Nanobody design against an EthD domain-containing protein

The target was an EthD domain-containing protein from Alphaproteobacteria, with this sequence: MSASYIVRYHGTAPDPTAFVDHYRNSHAPILQRFPGIGSLVLHKGADFTDPFPVNPGGNLLIAEMTFDDLPSLNAALASSARADARDDFREFPAFDGEVTHQAFVSERLF

The binder was a 113-residue nanobody, which began as: EVQLVESGGGVVQPGGSLRLSCVASRISISLLRIAWYRQTPGNQRDWLATITARGRTEYADSVKGRFTVSRDNAKNTVYLQMNSLRPEDTALYYCRDQIYGYWGQGTLVTVSS

Here is the predicted structure of the unmutated complex.
């Protein structure tokens, strides 16, 4: 099984384009230096059509990082690159909402 | 563990000014992004302004040009200078740390006719 570290930006930004551009241009290069990181996927909120009534999500952005296992994920979180990511987070454009961080043990089913 | 305390609210006439303070404890304000919000009864909190750790600022259109956010790291404080106050600015004003997500308890501003 692999591990994923998911950071959710639930809410809105006054300038959503500037927010995503900062992430892509400043934050992502820092995350690339995380030891053992396998990938980074940036999920941008998108409109969708579902004929079934659902509660739509409110995430501006979800960042998904993958690792071989939880020990590798935890080692990355203890790294100097992680500290640099926290410093960069202090300079993100304005965001009105909640930011959560969660680790997952991931299993591919198909 | 992190605490934020707002102060400086009060009653002011339309066109008046107030300066709100947001004092942090148990952490240096220099490590925080601070936002100001306001709330009227029965409504969601409205974002007003943000100041980053390095001092870059952003404002909601409703307050741009009238409100100024600033920081004084030596006093561990973020300020909201509110000028040209209007009756619709009457609200409970909060500061929020956008690193750890802590809220202050709020300070009431009343702009009375």
């Amino acid at each position: 099984m692999s591990a994923s570290y998911i950071v959710r930006y639930h809410g809105t930004a006054p300038d959503p384009t500037a927010f995503v551009d900062h992430y892509r241009n400043s934050h992502a290069p820092i995350l690339q230096r995380f030891p053992g990181i396998g990938s980074l996927v940036l999920h941008k909120g998108a409109d969708f059509t579902d004929p079934f009534p659902v509660n739509p999500g409110g995430n501006l952005l979800i960042a998904e990082m993958t690792f071989d296992d939880l020990p590798s994920l935890n080692a990355a979180l203890a790294s100097s690159a992680r500290a640099d990511a926290r410093d960069d987070f202090r300079e993100f454009p304005a965001f009105d909402g909640e930011v959560t961080h969660q680790a997952f043990v991931s299993e591919r089913l198909f | 563990e992190v605490q934020l305390v707002e102060s400086g609210g009060g009653v002011v006439q339309p066109g008046g000014s107030l300066r709100l303070s947001c004092v942090a404890s148990r952490i240096s304000i220099s490590l925080l992004r601070i936002a100001w919000y306001r709330q009227t009864p029965g409504n969601q909190r409205d974002w007003l302004a943000t100041i980053t750790a390095r001092g870059r600022t952003e404002y909601a259109d409703s307050v741009k040009g009238r409100f100024t956010v600033s920081r004084d790291n030596a006093k561990n404080t973020v300020y909201l200078q509110m000028n040209s106050l209007r009756p619709e600015d009457t609200a409970l004003y909060y500061c929020r740390d956008q690193i750890y997500g802590y809220w202050g308890q709020g300070t009431l501003v009343t702009v009375s006719s």

The site ran from a target helix carrying Arg86, Phe89, Arg90 and Glu91, through a loop from Phe92 to Phe95, into a strand carrying Asp96, Gly97 and Glu98, with Pro14 nearby. The nanobody met it with its three CDR loops and with framework residues Tyr37 and Trp47. Numbering here is sequential along each chain and follows no antibody scheme. All structures described, and all gains, losses and ties, are computed estimates rather than measurements.

The first variant gave the binder tyrosine in place of Arg33, alanine in place of Thr52 and glutamine in place of Ile99. It ranked far lower than the starting design, which remained the baseline. Arg33 had hydrogen-bonded to the backbone of target Phe92 and Thr52 to target Glu91, while Ile99 had rested against target Phe89 and Arg90. The variant could not be placed reliably on the target, so there were no new contacts to explain the drop.

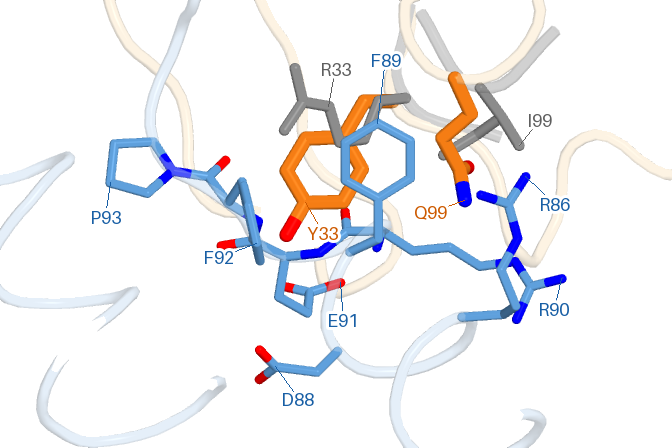
Tyrosine for Arg33 and glutamine for Ile99 are overlaid on the earlier pose near target Phe89 and Arg90, with old side chains gray, new ones orange and target residues blue. Throughout, dashed lines are the polar contacts of just the one model drawn; a bond that most other predictions lack is treated as absent in the text.

Alanine in place of Leu31, serine in place of Arg56 and valine in place of Ile99 were predicted to weaken binding sharply. Arg56 had formed a salt bridge with target Glu91 and bonded to its backbone, and the main chain of Leu31 had bonded to target Arg90. No dependable pose emerged, although serine probably lacked the reach to replace arginine.

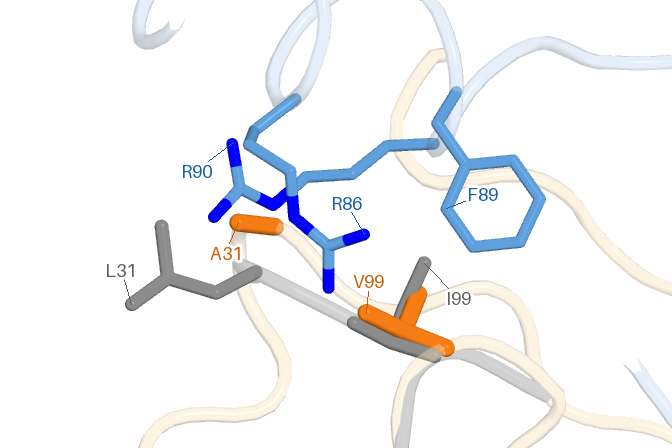
Valine for Ile99 and alanine for Leu31 are overlaid on the earlier pose by target Phe89 and Arg90.

With glutamine in place of both Leu31 and Ala53, and tyrosine in place of Arg56, the binder again ranked far lower. Ala53 in CDR2 had lain backbone to backbone with target Arg90, while Arg56 held the adjacent target Glu91. Disturbing that patch may have been costly, but the new binding geometry was too uncertain to tell.

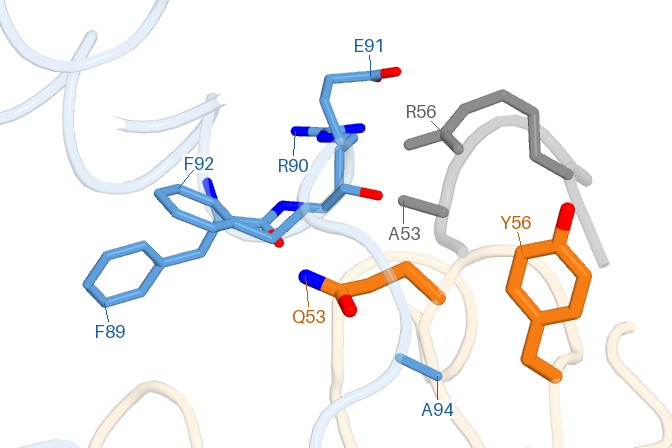
Glutamine for Ala53 and tyrosine for Arg56 appear beside target Arg90, Glu91 and Phe92.

Proline in place of Ile34, alanine in place of Thr52 and glutamine in place of Ile99 were predicted to strengthen binding, and this variant became the baseline. Ala52 gave up the hydrogen bond to target Glu91 but stayed against it, while Gln99 added hydrogen bonding with target Arg86. Elsewhere, binder Ser30 bonded to target Arg90 and binder Arg56 to the backbone of target Phe92, although binder Thr50 lost touch with target Ala94. Position 34 made no lasting target contact before or after, so any benefit from proline was presumably indirect, perhaps through restricting the CDR1 backbone.

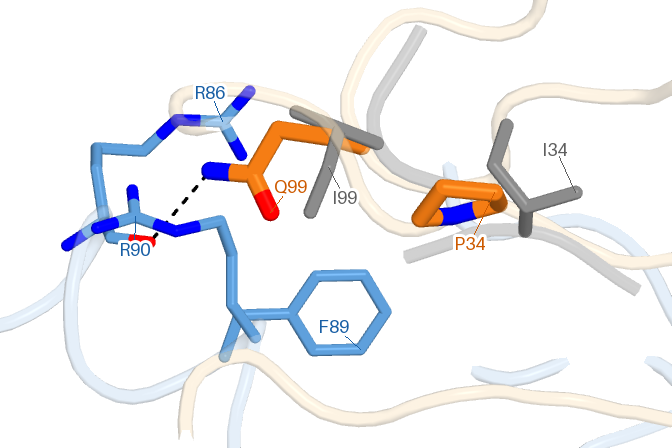
Glutamine for Ile99 and proline for Ile34 are shown with target Arg86, Phe89 and Arg90.

The next variant carried isoleucine in place of Arg56, threonine in place of Glu58 and lysine in place of Arg96. It ranked far below the new baseline. The original side chains had all bonded to target backbone: Arg56 at Glu91 and Phe92, Glu58 at Ala94, and Arg96 at Gly97. Shorter replacements may have fallen out of reach, but there was no trustworthy pose to show which did.

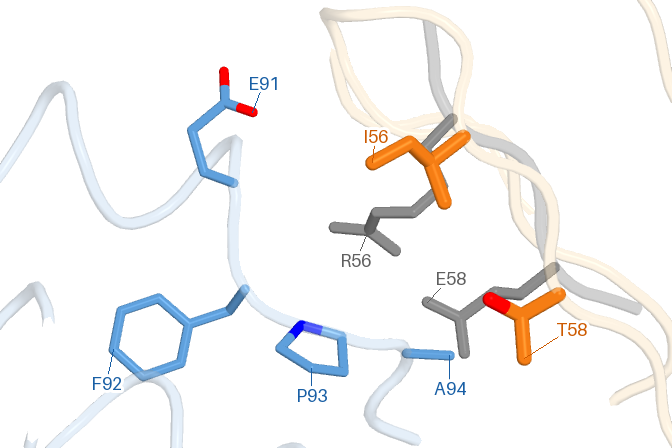
Threonine for Glu58 and isoleucine for Arg56 appear along target Glu91 to Ala94.

Tryptophan in place of both Ser30 and Glu58, with asparagine in place of Arg56, was predicted to weaken binding. Trp30 kept the main-chain bond to target Arg90. Trp58 still lay against target Pro93 and Ala94 but lost the hydrogen bond there, and Asn56 made no persistent contact. Binder Ala53 also lost its bond to target Glu91, suggesting that aromatic bulk did not make up for the polar contacts of CDR2.

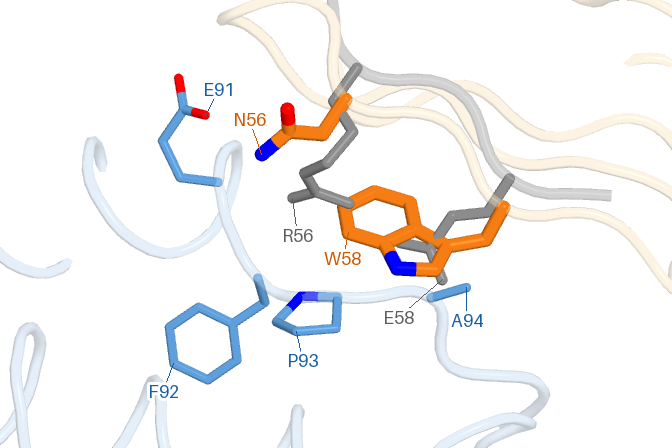
Tryptophan for Glu58 and asparagine for Arg56 are drawn with target Glu91, Pro93 and Ala94.

Tyrosine in place of Arg33, this time alone, ranked higher and was carried forward. Like the arginine, Tyr33 lay against target Phe89 and Arg90 and bonded to the backbone of target Phe92. Binder Thr50 regained target Ala94, while binder Arg56 lost its salt bridge but kept its bonds to the target backbone. A neutral aromatic ring may suit a phenylalanine and an arginine better than another positive charge does. This design differed from the first variant only by Pro34, so the proline mattered greatly in this combination despite lying outside the interface.

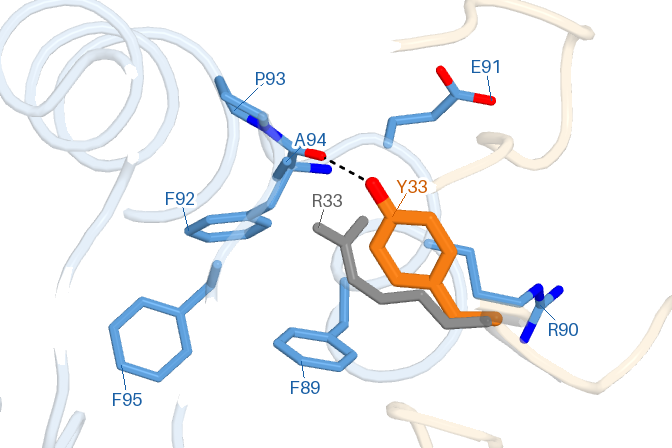
Tyrosine for Arg33 is shown among target Phe89, Arg90 and Phe92.

Alanine in place of Leu32, glutamate in place of Tyr33 and arginine in place of Gln99 brought a large predicted loss of binding. Leu32 had only grazed target Arg90, whereas Tyr33 and Gln99 had both covered target Phe89 and Arg90. The complex was left unresolved, with plausible causes in the missing ring and the added positive charge near target Arg86 and Arg90.

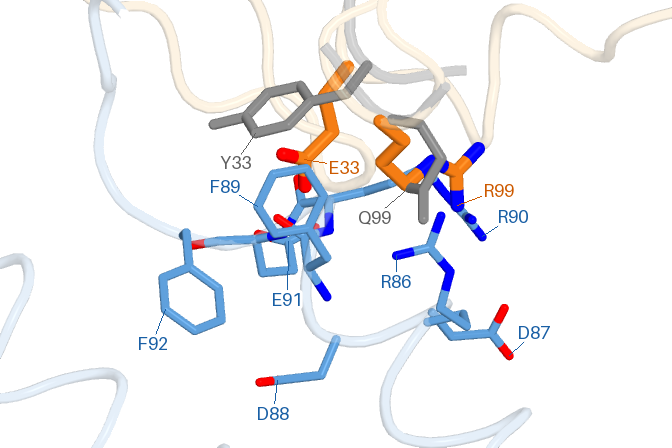
Arginine for Gln99 and glutamate for Tyr33 are overlaid on the earlier pose by target Arg86, Phe89 and Arg90.

Isoleucine in place of Leu32 left the ranking about the same, and leucine was retained. Either side chain only brushed target Arg90, consistent with a mild exchange at the edge of the site. Binder Gln99 gained a hydrogen bond to that arginine without evident benefit.

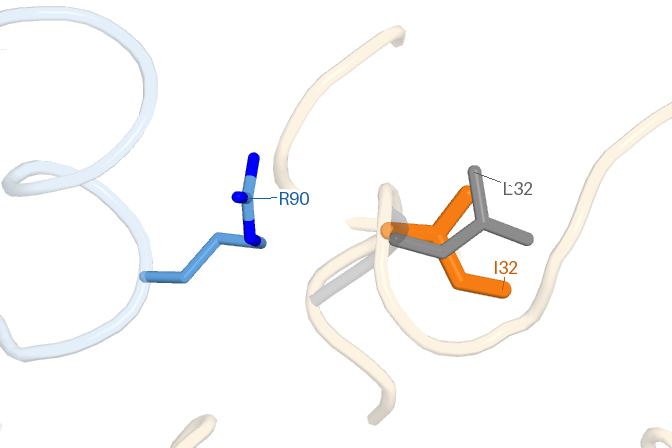
Isoleucine for Leu32 appears beside target Arg90.

A variant with glycine in place of both Ser30 and Tyr100, and histidine in place of Arg54, ranked far lower. Ser30 and Arg54 had used their main chains to bond to target Arg90 and Glu91, respectively, and Tyr100 had just reached target Arg86. No convincing pose was found, possibly because the glycines loosened CDR1 and CDR3.

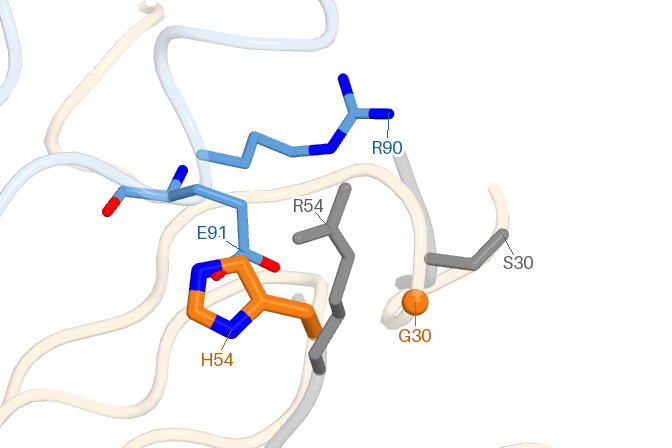
Histidine for Arg54 and glycine for Ser30 are overlaid on the earlier pose by target Arg90 and Glu91.

Lysine in place of Arg96, leucine in place of Gln99 and phenylalanine in place of Tyr100 were predicted to weaken binding. Lys96 preserved the bond to target Gly97 and the salt bridge with target Glu98, and Phe100 stayed peripheral. Leu99 still covered target Phe89 and Arg90 but lost the hydrogen bonding with target Arg86, making it the likeliest cause, though it was not tested alone.

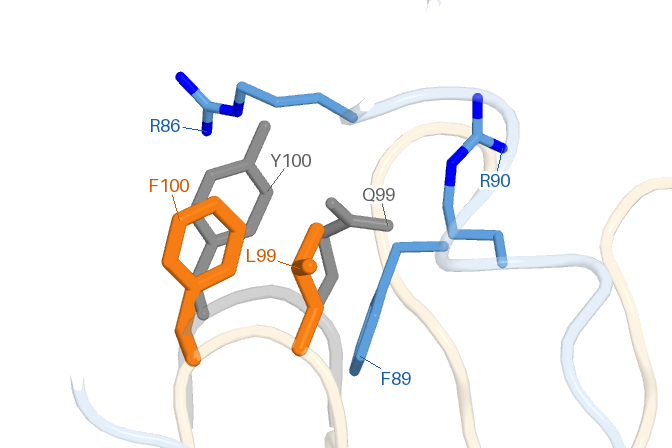
Leucine for Gln99 and phenylalanine for Tyr100 are shown with target Arg86, Phe89 and Arg90.

Proline in place of Tyr100 ranked far below the baseline. The tyrosine's glancing contact with target Arg86 hardly explained why the variant had no reliable pose. Proline restricts the backbone and removes its amide hydrogen, so it may have distorted CDR3.

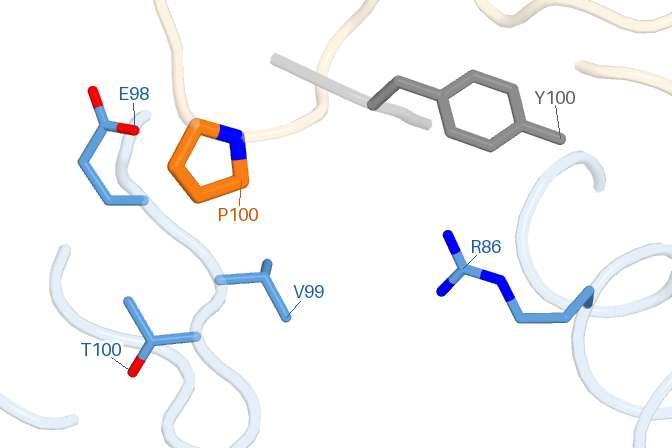
Proline for Tyr100 is overlaid on the earlier pose near target Arg86 and Glu98.

Tyrosine in place of Leu31, arginine in place of Tyr33 and valine in place of Gln99 were predicted to weaken binding greatly. Leu31 had by now only skimmed target Arg90. The other substitutions undid the favorable change at position 33 and removed the amide that had bonded to target Arg86. Both probably contributed, although the variant's placement was uncertain.

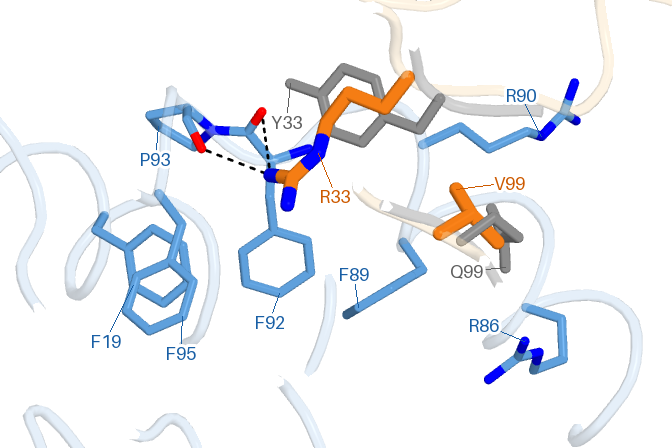
Arginine for Tyr33 and valine for Gln99 appear with target Arg86, Phe89, Arg90 and Phe92.

Glutamate in place of Leu31, lysine in place of Arg96 and valine in place of Gln98 ranked higher, and all three entered the baseline. Val98 traded a hydrogen bond to the backbone of target Phe95 for nonpolar contact with target Phe89. Lys96 kept the links to target Gly97 and Glu98. Glu31 scarcely met target Arg90, though it offered a complementary charge, and binder Gln99 gained a hydrogen bond to that arginine. Better packing or charge matching could explain the gain, but the substitutions were not separated.

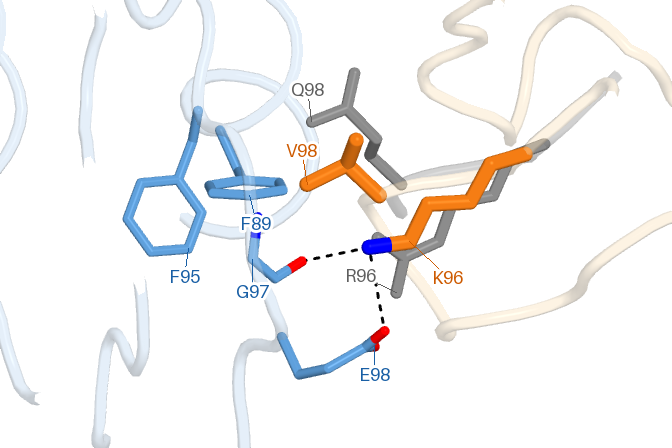
Lysine for Arg96 and valine for Gln98 are drawn with target Phe89, Phe95, Gly97 and Glu98.

Asparagine in place of Ala53 left predicted binding essentially unchanged, so alanine stayed. Asn53 reproduced the packing against target Arg90 and the hydrogen bonds to target Arg90 and Glu91. Those bonds came from the binder's main chain, which probably explained the tolerance.

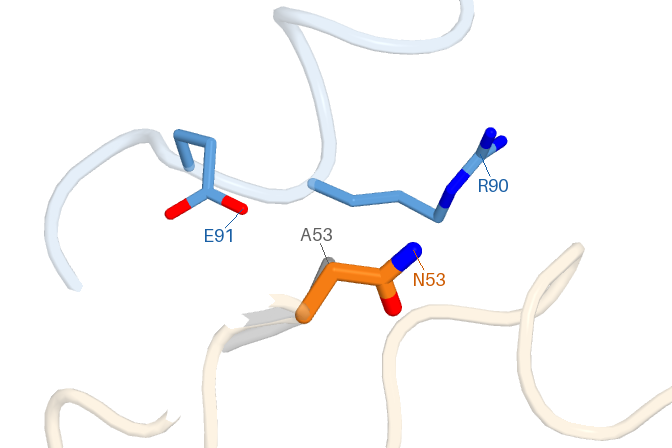
Asparagine for Ala53 appears next to target Arg90 and Glu91.

With aspartate in place of Ala52, tryptophan in place of Lys96 and proline in place of Gly101, the binder ranked far lower. Ala52 had sat against target Glu91, Lys96 had paired with target Glu98, and Gly101 had lain at that residue's fringe. Without a credible pose, repulsion between acids, a lost salt bridge and a strained CDR3 all remained possible causes.

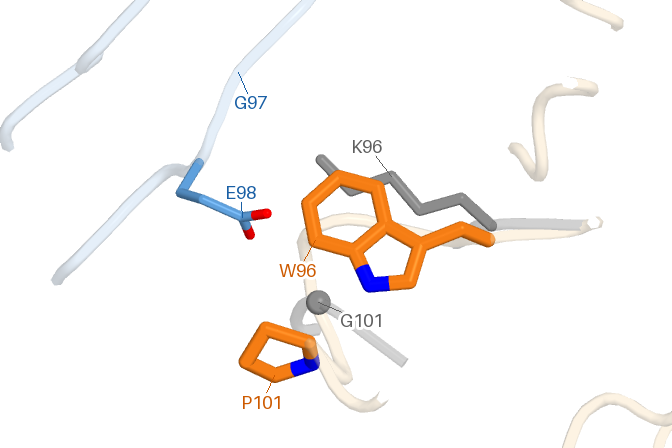
Tryptophan for Lys96 and proline for Gly101 are overlaid on the earlier pose by target Gly97 and Glu98.

Threonine in place of Arg54, glutamate in place of Arg56 and valine in place of Gln99 were predicted to weaken binding severely. Both arginines had contacted target Glu91, so the variant plausibly turned attraction into repulsion there. Valine also lacked the amide with which Gln99 had bonded to target Arg90. No well-defined complex was available to confirm either reading.

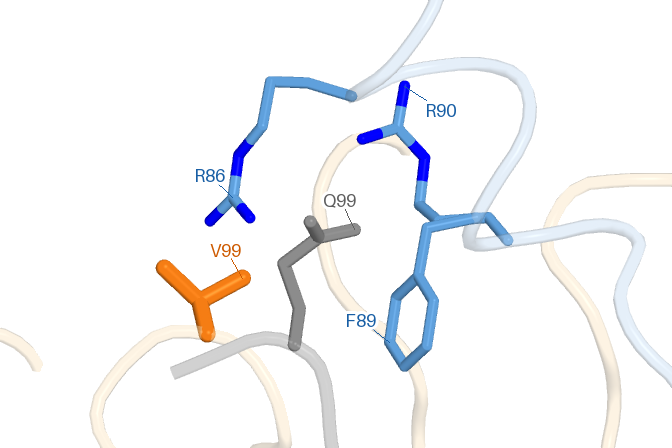
Valine for Gln99 is overlaid on the earlier pose near target Arg86, Phe89 and Arg90.

Tyrosine in place of Arg56, as a single substitution, ranked far lower. The arginine's bonds to the backbone of target Glu91 and Phe92 disappeared, and Tyr56 found no stable contact. Binder Ala52 and Ala53 also lost contacts with target Glu91, and binder Gln99 lost its bond to target Arg90. The arginine therefore seemed to steady the interface well beyond its own position.

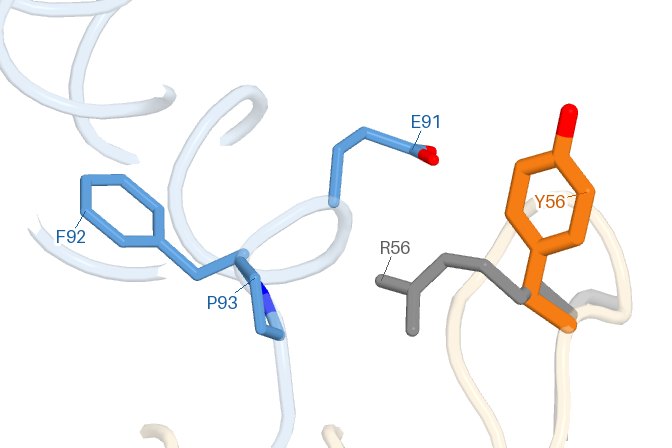
Tyrosine for Arg56 is shown with target Glu91, Phe92 and Pro93.

Proline in place of Ala52 was predicted to weaken binding by a wide margin. Alanine had fitted against target Glu91, just ahead of the main-chain bonds made by binder Ala53 and Arg54. The variant could not be positioned with confidence, perhaps because proline bent this stretch of CDR2 out of register.

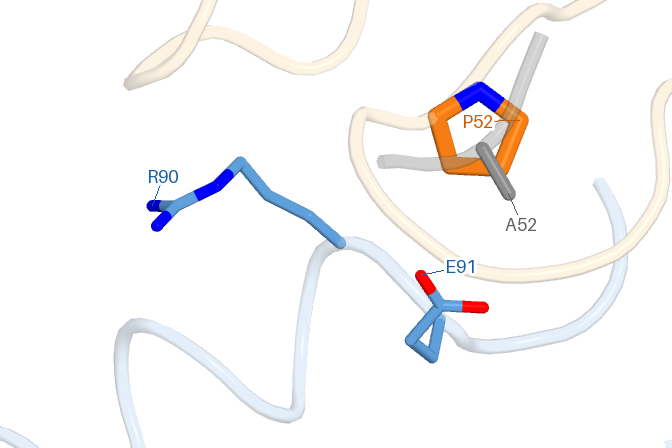
Proline for Ala52 is overlaid on the earlier pose beside target Arg90 and Glu91.

The best design overall carried Glu31, Tyr33, Pro34, Ala52, Lys96, Val98 and Gln99. It ranked far above the starting nanobody and had a confidently predicted interface. Its sequence was: EVQLVESGGGVVQPGGSLRLSCVASRISISELYPAWYRQTPGNQRDWLATIAARGRTEYADSVKGRFTVSRDNAKNTVYLQMNSLRPEDTALYYCKDVQYGYWGQGTLVTVSS

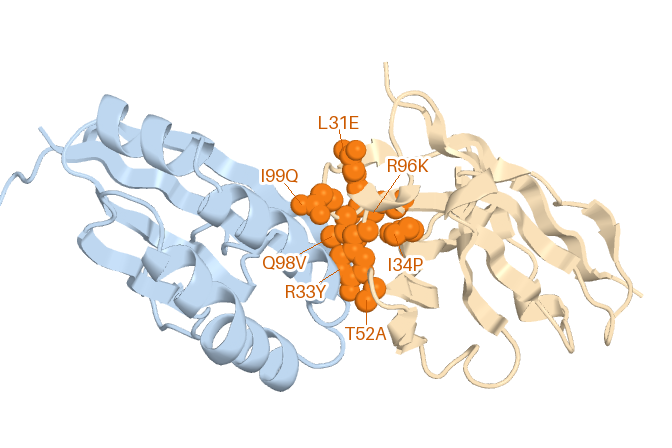
The whole final complex is shown with the target pale blue, the binder pale orange and the side chains that differ from the start as orange spheres.

At the target helix, the predictions favored a binder that covered target Phe89 and Arg90 with uncharged side chains while keeping hydrogen bonds. Tyrosine at binder position 33 had the most direct support, while the small nonpolar Val98 and the polar Gln99 were favored only within combinations. Pro34 appeared to support this arrangement indirectly. Around target Glu91 and Phe92, the predictions favored arginine at binder position 56, apparently more for its reach to the target backbone than for a salt bridge, along with a small residue at 52 and an undisturbed main chain at 53 and 54.

Along the target loop and strand, the favored designs kept binder Glu58 against target Pro93 and Ala94, and either lysine or arginine at binder position 96 opposite target Glu98. Binder Tyr37 and Trp47 by target Asp96, and binder Thr50 by target Ala94, were never varied. The predictions argued most clearly against losing binder Arg56 and against proline at binder positions 52 or 100. More tentatively, since the evidence came from combined substitutions, they disfavored new acids facing target Glu91, added positive charge near target Arg86 and Arg90, and extra glycines in the binding loops.